# Recognizing the surface of a phage P1-related protein

How does a small protein grip a surface that is largely loop, where acidic side chains lie among hydrophobic ones? Burying hydrocarbon is favorable, but carboxylates and backbone groups that lose their water need new partners. A site on a bacterial phage P1-related protein poses this problem to a three-helix minibinder of 65 residues.

Target sequence: MNTPPELIAFAGFDSWNDYENEIYAIYLETVVNANLLFLNTPVKVRFRPTTKDKAFGFWHLISEAADQNNKDEDDRLPDLKRCERIRWVAWCITNAHQAGFLYWENQRGRETHVVIWAEHLDFVVILAKRKTDLDEKYYLLKTAYCLREHTKRKLRKEY

Starting binder: MTEEEKKFRKVARKVAKKKGIPYSEELQKLLESMFFGRRPPKKTTKKMRKAVRDFLKQYLEVLKE

A model of the two together, with the target as the first chain:
Amino acid sequence: MNTPPELIAFAGFDSWNDYENEIYAIYLETVVNANLLFLNTPVKVRFRPTTKDKAFGFWHLISEAADQNNKDEDDRLPDLKRCERIRWVAWCITNAHQAGFLYWENQRGRETHVVIWAEHLDFVVILAKRKTDLDEKYYLLKTAYCLREHTKRKLRKEY
Amino acid sequence: MTEEEKKFRKVARKVAKKKGIPYSEELQKLLESMFFGRRPPKKTTKKMRKAVRDFLKQYLEVLKE
Repeated sequence: MNTPPELIAFAGFDSWNDYENEIYAIYLETVVNANLLFLNTPVKVRFRPTTKDKAFGFWHLISEAADQNNKDEDDRLPDLKRCERIRWVAWCITNAHQAGFLYWENQRGRETHVVIWAEHLDFVVILAKRKTDLDEKYYLLKTAYCLREHTKRKLRKEY
Repeated sequence: MTEEEKKFRKVARKVAKKKGIPYSEELQKLLESMFFGRRPPKKTTKKMRKAVRDFLKQYLEVLKE
């Protein structure tokens, strides 16, 4: 079984702002600027619009909207378990073919998503299948999250 | 309740007392959703979100005590 990358614990930092900036730097290093591939196909992120000079995709990766019925990109609440696991996102994508991972496609309205599940770690990454204007295939990183027990049973049935 | 959750609640009460933050059940549930990855409330008030931000500023100092 593959050992996951280190957790980036909030407790080790001097301030929330320092923690947020470090998590973002890791996101840039491992996701944005790493030429990330899922099964030899590029994985891209949504960068714009930015909030506090940080990418749209970053905020959707580590936080939730404060009002689910009136989403405000400037007013999101962090999820520390997702923040701690920022290195796990790229790690799951690049290792999805290895033992301990499950991946499959799931139709979500007009979009096809790829679900990548690090089964024994209760962690999931969601990609959307996309094409460029030149019909070139790529994936868009949508989100990642920790599984709860009831969600895990539902997800296994979907597989 | 896990030992991690018990420790968090002790630290959180200290933080709230130090900052003069009213420590309601609603605030406790919101903070625990953030720290333990639980389902967040569907809607929160601006006052609660400010309380969370004030909490985060003080949390690290209290944790090191």

All structures and effects on binding here are computed, so they are presumably reasonable guesses rather than measurements. Each mutant is made from, and compared with, the best design so far, called the template. Swaps are always in the binder, and target residues are identified as such.

## L30F + K43Y

L30 in helix 2 grazes target L77, while K43, in the loop before helix 3, rests against target D67. With both swaps in place, binding is expected to decrease sharply relative to the starting design, which remains the template.

No reliable bound arrangement emerges. Either new ring might crowd its surroundings, but their effects cannot be separated.

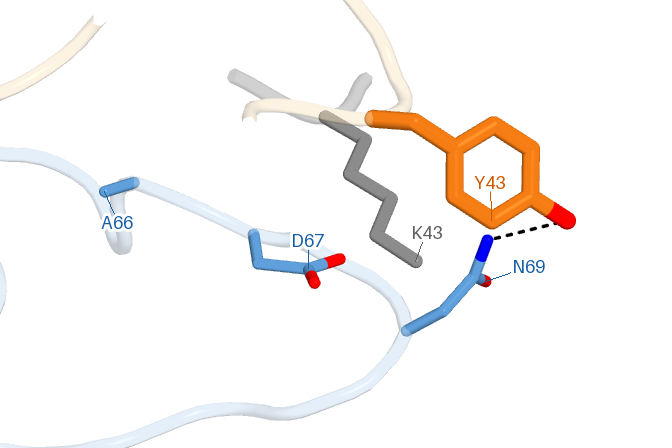
K43Y near target A66, D67 and N69, with the old side chain in gray, the new one in orange and target residues in blue. In every panel, a dashed line is a polar contact in that particular model; only those that persist from model to model count as bonds in the text.

## K64R

K64, near the end of helix 3, forms a salt bridge with target D14. Predicted affinity after K64R is improved, and this mutant becomes the template.

The arginine trades the salt bridge for hydrogen bonds to the backbone of target A11 and F13. Its broad guanidinium group probably suits the carbonyls exposed where a target helix ends better than lysine's amine does.

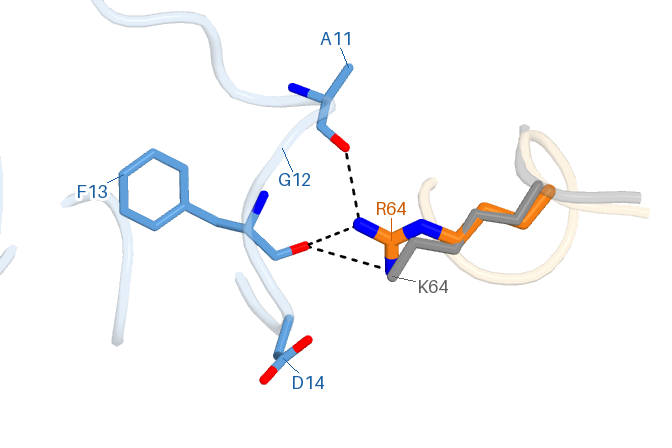
K64R beside target A11, G12, F13 and D14.

## P40L

P40, in the loop between helices 2 and 3, lies against target E64. For the P40L mutant, computed affinity falls, and the template is kept.

Leucine retains the contact and also reaches target L77, so a wider footprint does not guarantee a gain. On this template, losing proline's restraint on the loop may cost more than the added packing returns.

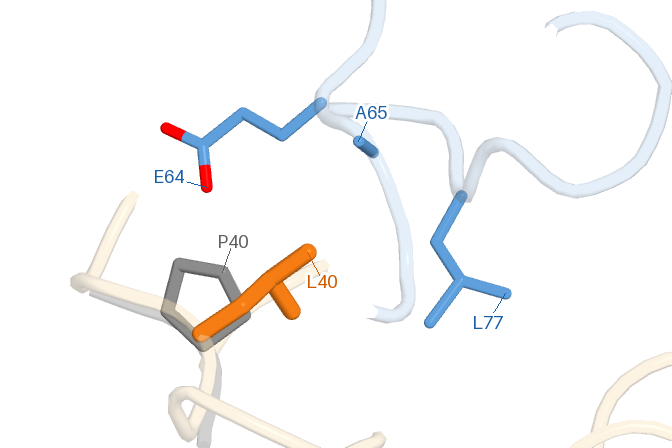
P40L with target E64, A65 and L77.

## E32D

E32 in helix 2 has no lasting contact with the target. Once it is shortened to aspartate, binding is expected to decrease, and the swap is dropped.

D32 has no target partner either, so contacts do not explain the loss. Aspartate's weaker tendency to form helices is a possible cause.

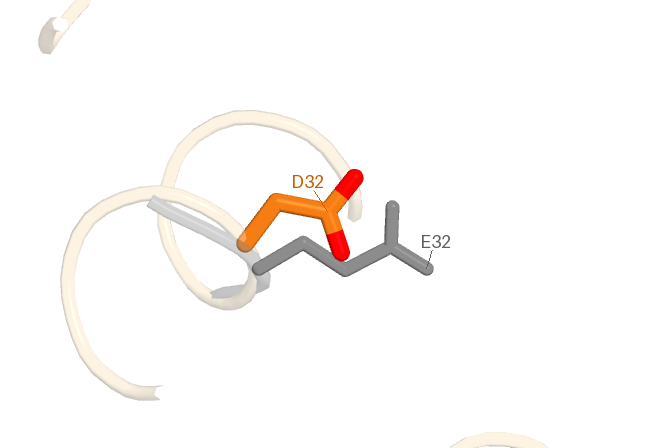
E32D, with no target residue near enough to draw.

## F35I + R38Q + R39W + L60I

F35 in helix 2 leans on target L80, and loop residues R38 and R39 brush target R148. L60 in helix 3 covers target F10, A11, D14 and S15. Modelled affinity after these swaps is greatly reduced, and none is kept.

The mutant cannot be placed on the target with confidence. Isoleucine branches close to the backbone and may fit the helical packing sites poorly, though the loop swaps could matter as much.

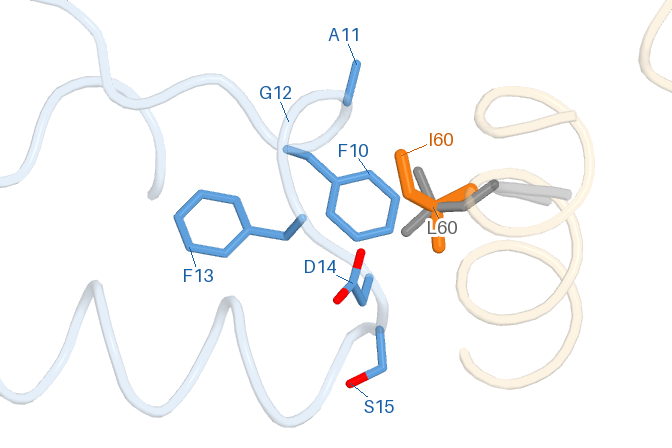
L60I against the target stretch from F10 to S15.

## F36L + P40K + L60A + L63M

F36 in helix 2 only just reaches target K81, and P40 meets target E64. In helix 3, L60 covers the patch around target F10, and L63 touches target A11. For this mutant, predicted affinity falls steeply, leaving the template in place.

There is no dependable complex to inspect. Trimming L60 to alanine plausibly uncovers hydrophobic surface, but that swap is not tested alone.

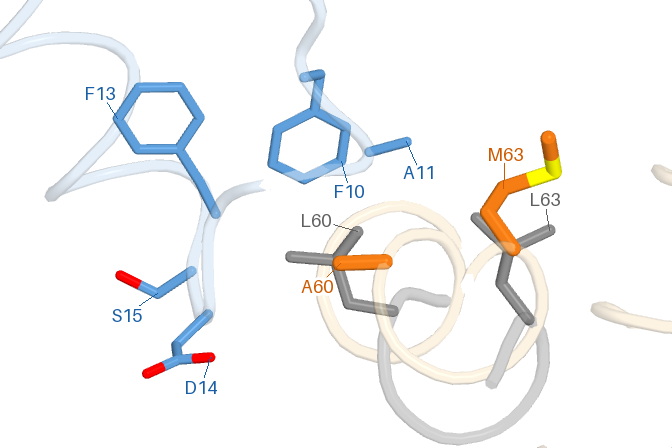
L60A and L63M near target F10, A11, F13, D14 and S15.

## I21V

I21 lies in the loop between helices 1 and 2 and does not steadily engage the target. With valine there, binding is expected to weaken, so the template keeps isoleucine.

V21 likewise makes no contact that would account for the result. The missing carbon may loosen the binder's own packing.

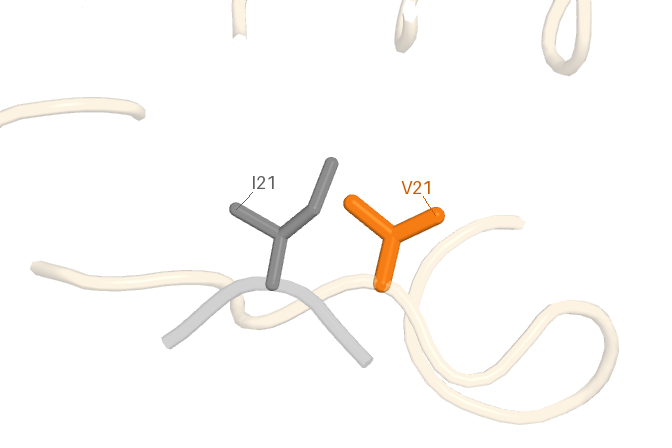
I21V, without target residues in drawing range.

## A16F + P40L

A16 in helix 1 has no regular target partner, while P40 sits against target E64. Predicted affinity after the pair of swaps is greatly improved, and both join K64R in the template.

F16 stays off the target, and L40 still meets target E64. Elsewhere, binder K42 gains packing against target Q68, while binder R49 loses its packing against target L77. Since P40L alone is unfavorable on the same template, A16F makes the difference, either by itself or in cooperation with the leucine. The ring may brace the binder's fold and so help position the loop.

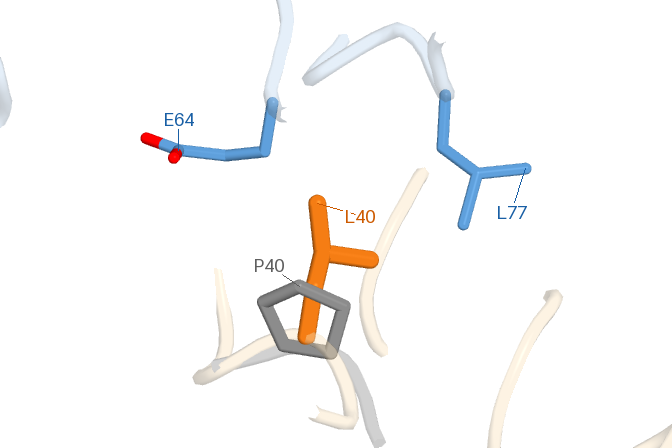
P40L beside target E64 and L77.

## R39K

Loop residue R39 makes glancing contact with target R148. For the R39K mutant, computed affinity stays about level, and the swap is not adopted.

Lysine keeps both the positive charge and the marginal contact, suggesting that the guanidinium group adds little here.

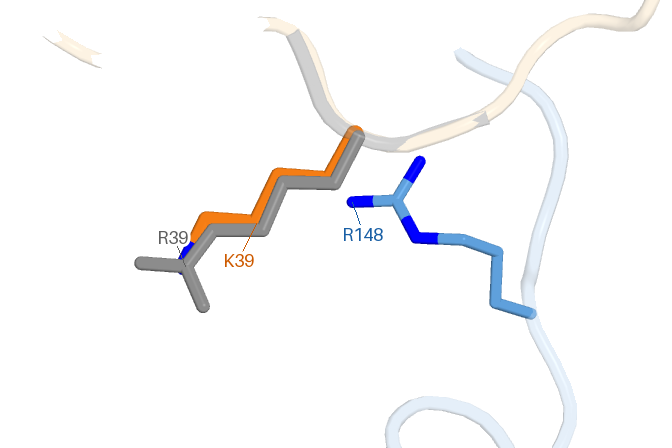
R39K near target R148.

## G37A + R49L + Y59I + L60F

The backbone of loop residue G37 hydrogen-bonds to target R148. In helix 3, R49 lies against target A66 and forms a salt bridge with target D75, Y59 touches target F10, and L60 spans target F10, A11 and F13 through S15. Once all four are swapped, binding is expected to decrease sharply, and the template stands.

The binder now docks differently. The backbone of A37 bonds to target K52, I59 meets target L80, and L49 and F60 have no stable partners. Removing a salt bridge while reshaping the hydrophobic face probably undermines the original fit, though no single swap can be blamed.

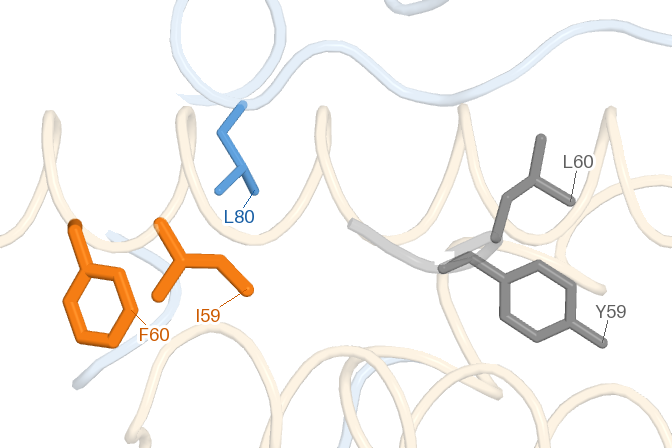
L60F and Y59I near target L80, with the old binder overlaid on the new pose.

## R39K + T44S

R39 skims target R148, and T44, farther along the loop, shares a backbone hydrogen bond with target A66. Modelled affinity after these swaps is greatly reduced, and the pair is discarded.

Both contacts survive, so they offer no explanation. Because R39K alone is about neutral, the loss points to T44S, at least in this pairing. Threonine's extra methyl group may help hold the loop in shape.

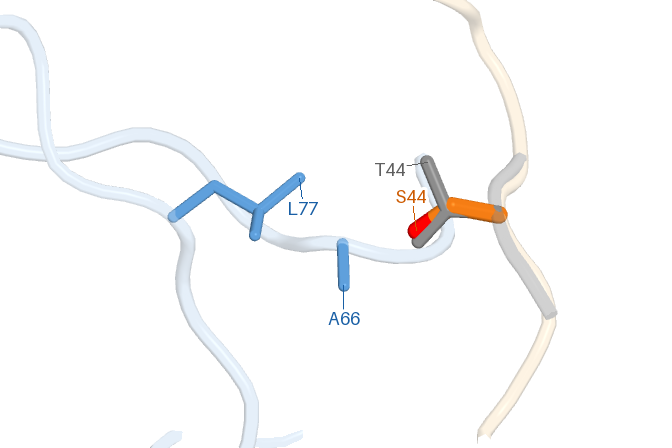
T44S with target A66 and L77.

## S33A

S33 in helix 2 makes no sustained target contact. For the S33A mutant, predicted affinity holds roughly level, and the template is unchanged.

Alanine also stays clear of the target, while binder L56 loses touch with target F10. The serine hydroxyl appears dispensable.

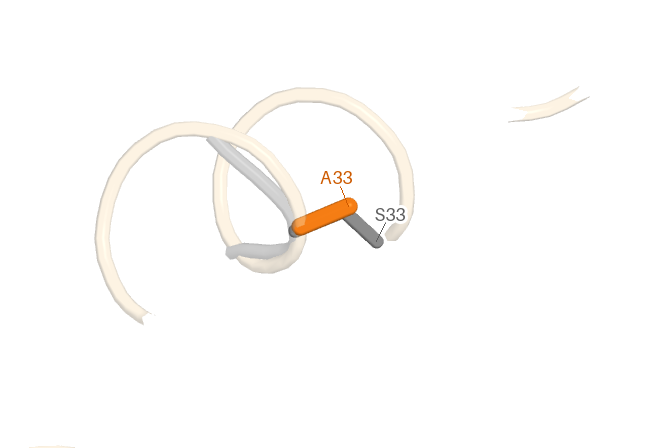
S33A, with no target residue close enough to show.

## F8V + S33A + V52A + Q58E

F8 lies in helix 1, S33 in helix 2, and V52 and Q58 in helix 3. None consistently touches the target. With these swaps combined, binding is expected to increase, and all four enter the template.

A52 now grazes target L77, and binder L30, M34 and L40 gain packing against that same leucine. Meanwhile, binder K42 and K43 let go of target Q68 and D67. Smaller side chains may allow the binder to settle more closely around target L77. S33A does little alone, and the gain can be credited only to the combination.

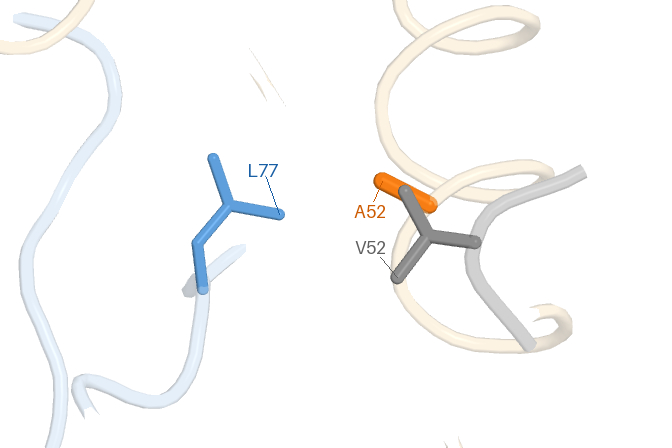
V52A next to target L77.

## G37D + R39V

G37 bonds through its backbone to target R148, which R39 touches only lightly. Computed affinity after these loop swaps is essentially unchanged, and neither is carried forward.

D37 keeps the backbone bond, adds a salt bridge to target R148 and contacts target D79 and K81. V39 rests against target R148. Binder R53 and L60 gain contact with target P78 and F13 respectively, but L30 leaves target L77. That loss, along with repulsion between D37 and target D79, may cancel the gains.

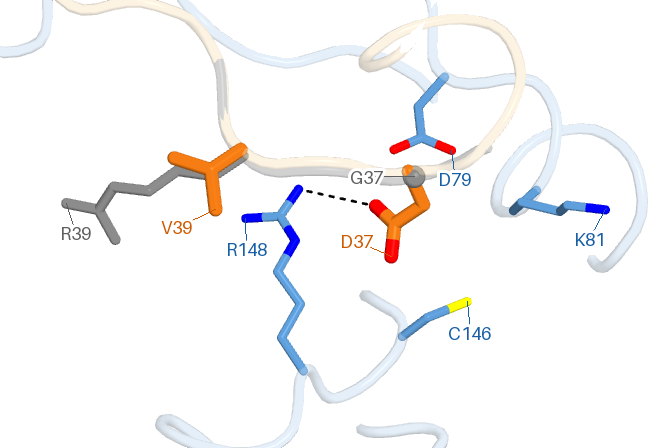
G37D and R39V among target D79, K81, C146 and R148.

## L30F + F35Y + A52G + L56A

In helix 2, L30 contacts target L77 and F35 contacts target L80. In helix 3, A52 brushes target L77, and L56 sits against target W16 and P78. For this mutant, predicted affinity falls far below that of the template, which is retained.

No trustworthy docking is found. Bulkier groups on helix 2, smaller ones on helix 3 and a helix-weakening glycine could together spoil the hydrophobic face. L30F also appears in an earlier large loss, but is isolated in neither case.

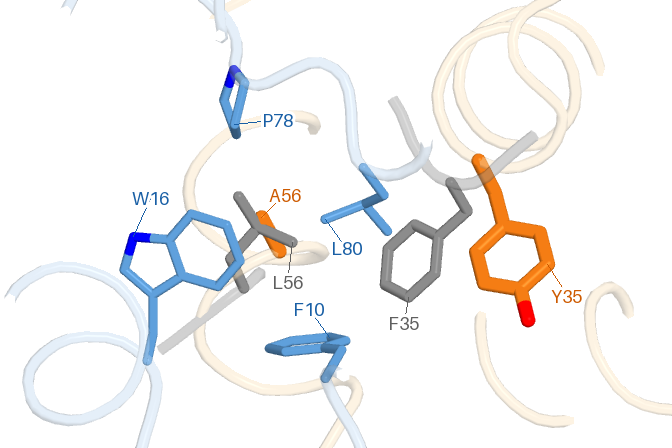
L56A and F35Y with target F10, W16, P78 and L80.

## R38K

In the current template, loop residue R38 makes a backbone hydrogen bond to target R148. With lysine substituted, binding is expected to stay about level, so arginine remains.

The bond persists, as befits an interaction that does not use the binder's side chain. Binder R53 gains contact with target P78 and L30 loses contact with target L77, with little apparent net effect.

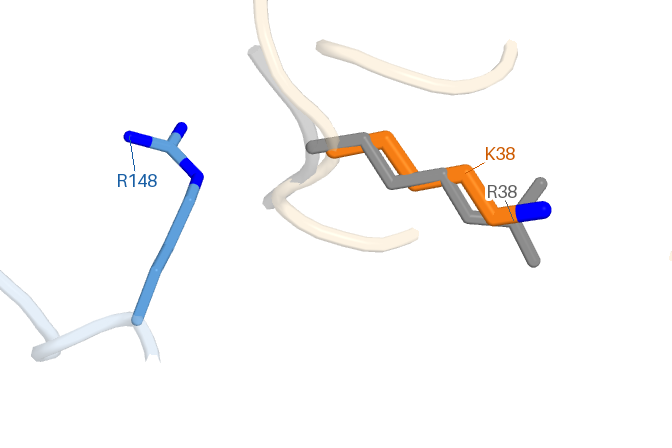
R38K beside target R148.

## R53W

R53 in helix 3 forms a salt bridge with target D75 and hydrogen-bonds to the backbone of target R76. Predicted affinity after R53W is about the same, and the template stays.

Tryptophan keeps the hydrogen bond and lies against target W16, L77 and P78, while binder L60 gains contact with target A11 and F13. The salt bridge to target D75 from this position disappears, as does the one between binder K46 and target D72. Packing seems to replace charge pairing at roughly equal value.

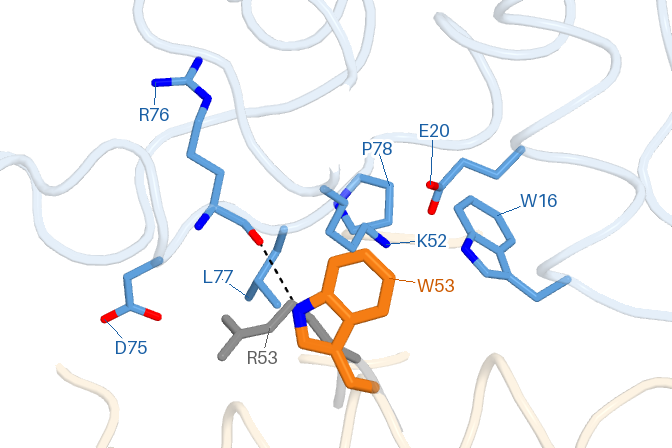
R53W near target W16, D75, R76, L77 and P78.

## The resulting design

The best design carries F8V + A16F + S33A + P40L + V52A + Q58E + K64R. It is predicted to bind far better than the starting binder, and its interface is modelled with confidence.

Final sequence: MTEEEKKVRKVARKVFKKKGIPYSEELQKLLEAMFFGRRLPKKTTKKMRKAARDFLKEYLEVLRE

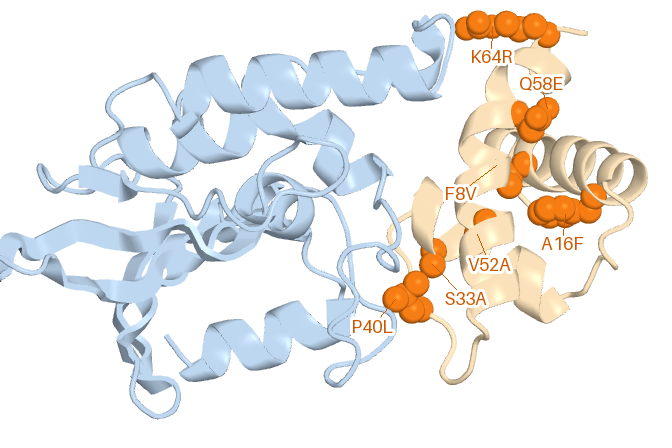
The whole final complex, with the target in pale blue, the binder in pale orange and side chains that differ from the start as orange spheres.

## What this target wants

The predictions favor a closely fitted hydrophobic face. Binder L30, M34 and L40 gather around target L77, with a small alanine at position 52 nearby. Aromatic F35 covers target L80, L56 meets target W16 and P78, and Y59 and L60 cover target F10. Mutants that alter F35, L56 or L60 fare very poorly, although each carries other swaps too.

Around this face, the favored design answers acidic groups with cations: K46 pairs with target D72, and R49 and R53 with target D75. Tryptophan serves about as well at position 53. Arginine is preferred to lysine at position 64, where it reaches the target's backbone. The binder's own backbone bonds to target L80 through M34, and to target R148 through G37 and R38. An added salt bridge there brings no net predicted gain in a mutant that also puts the acid beside target D79.

Supporting positions matter as well. The predictions favor phenylalanine at 16 together with leucine at 40, and they favor keeping isoleucine at 21, glutamate at 32 and threonine at 44. They argue against shortening those last three side chains, reshaping several packing residues at once, or judging a swap solely by the contacts it adds.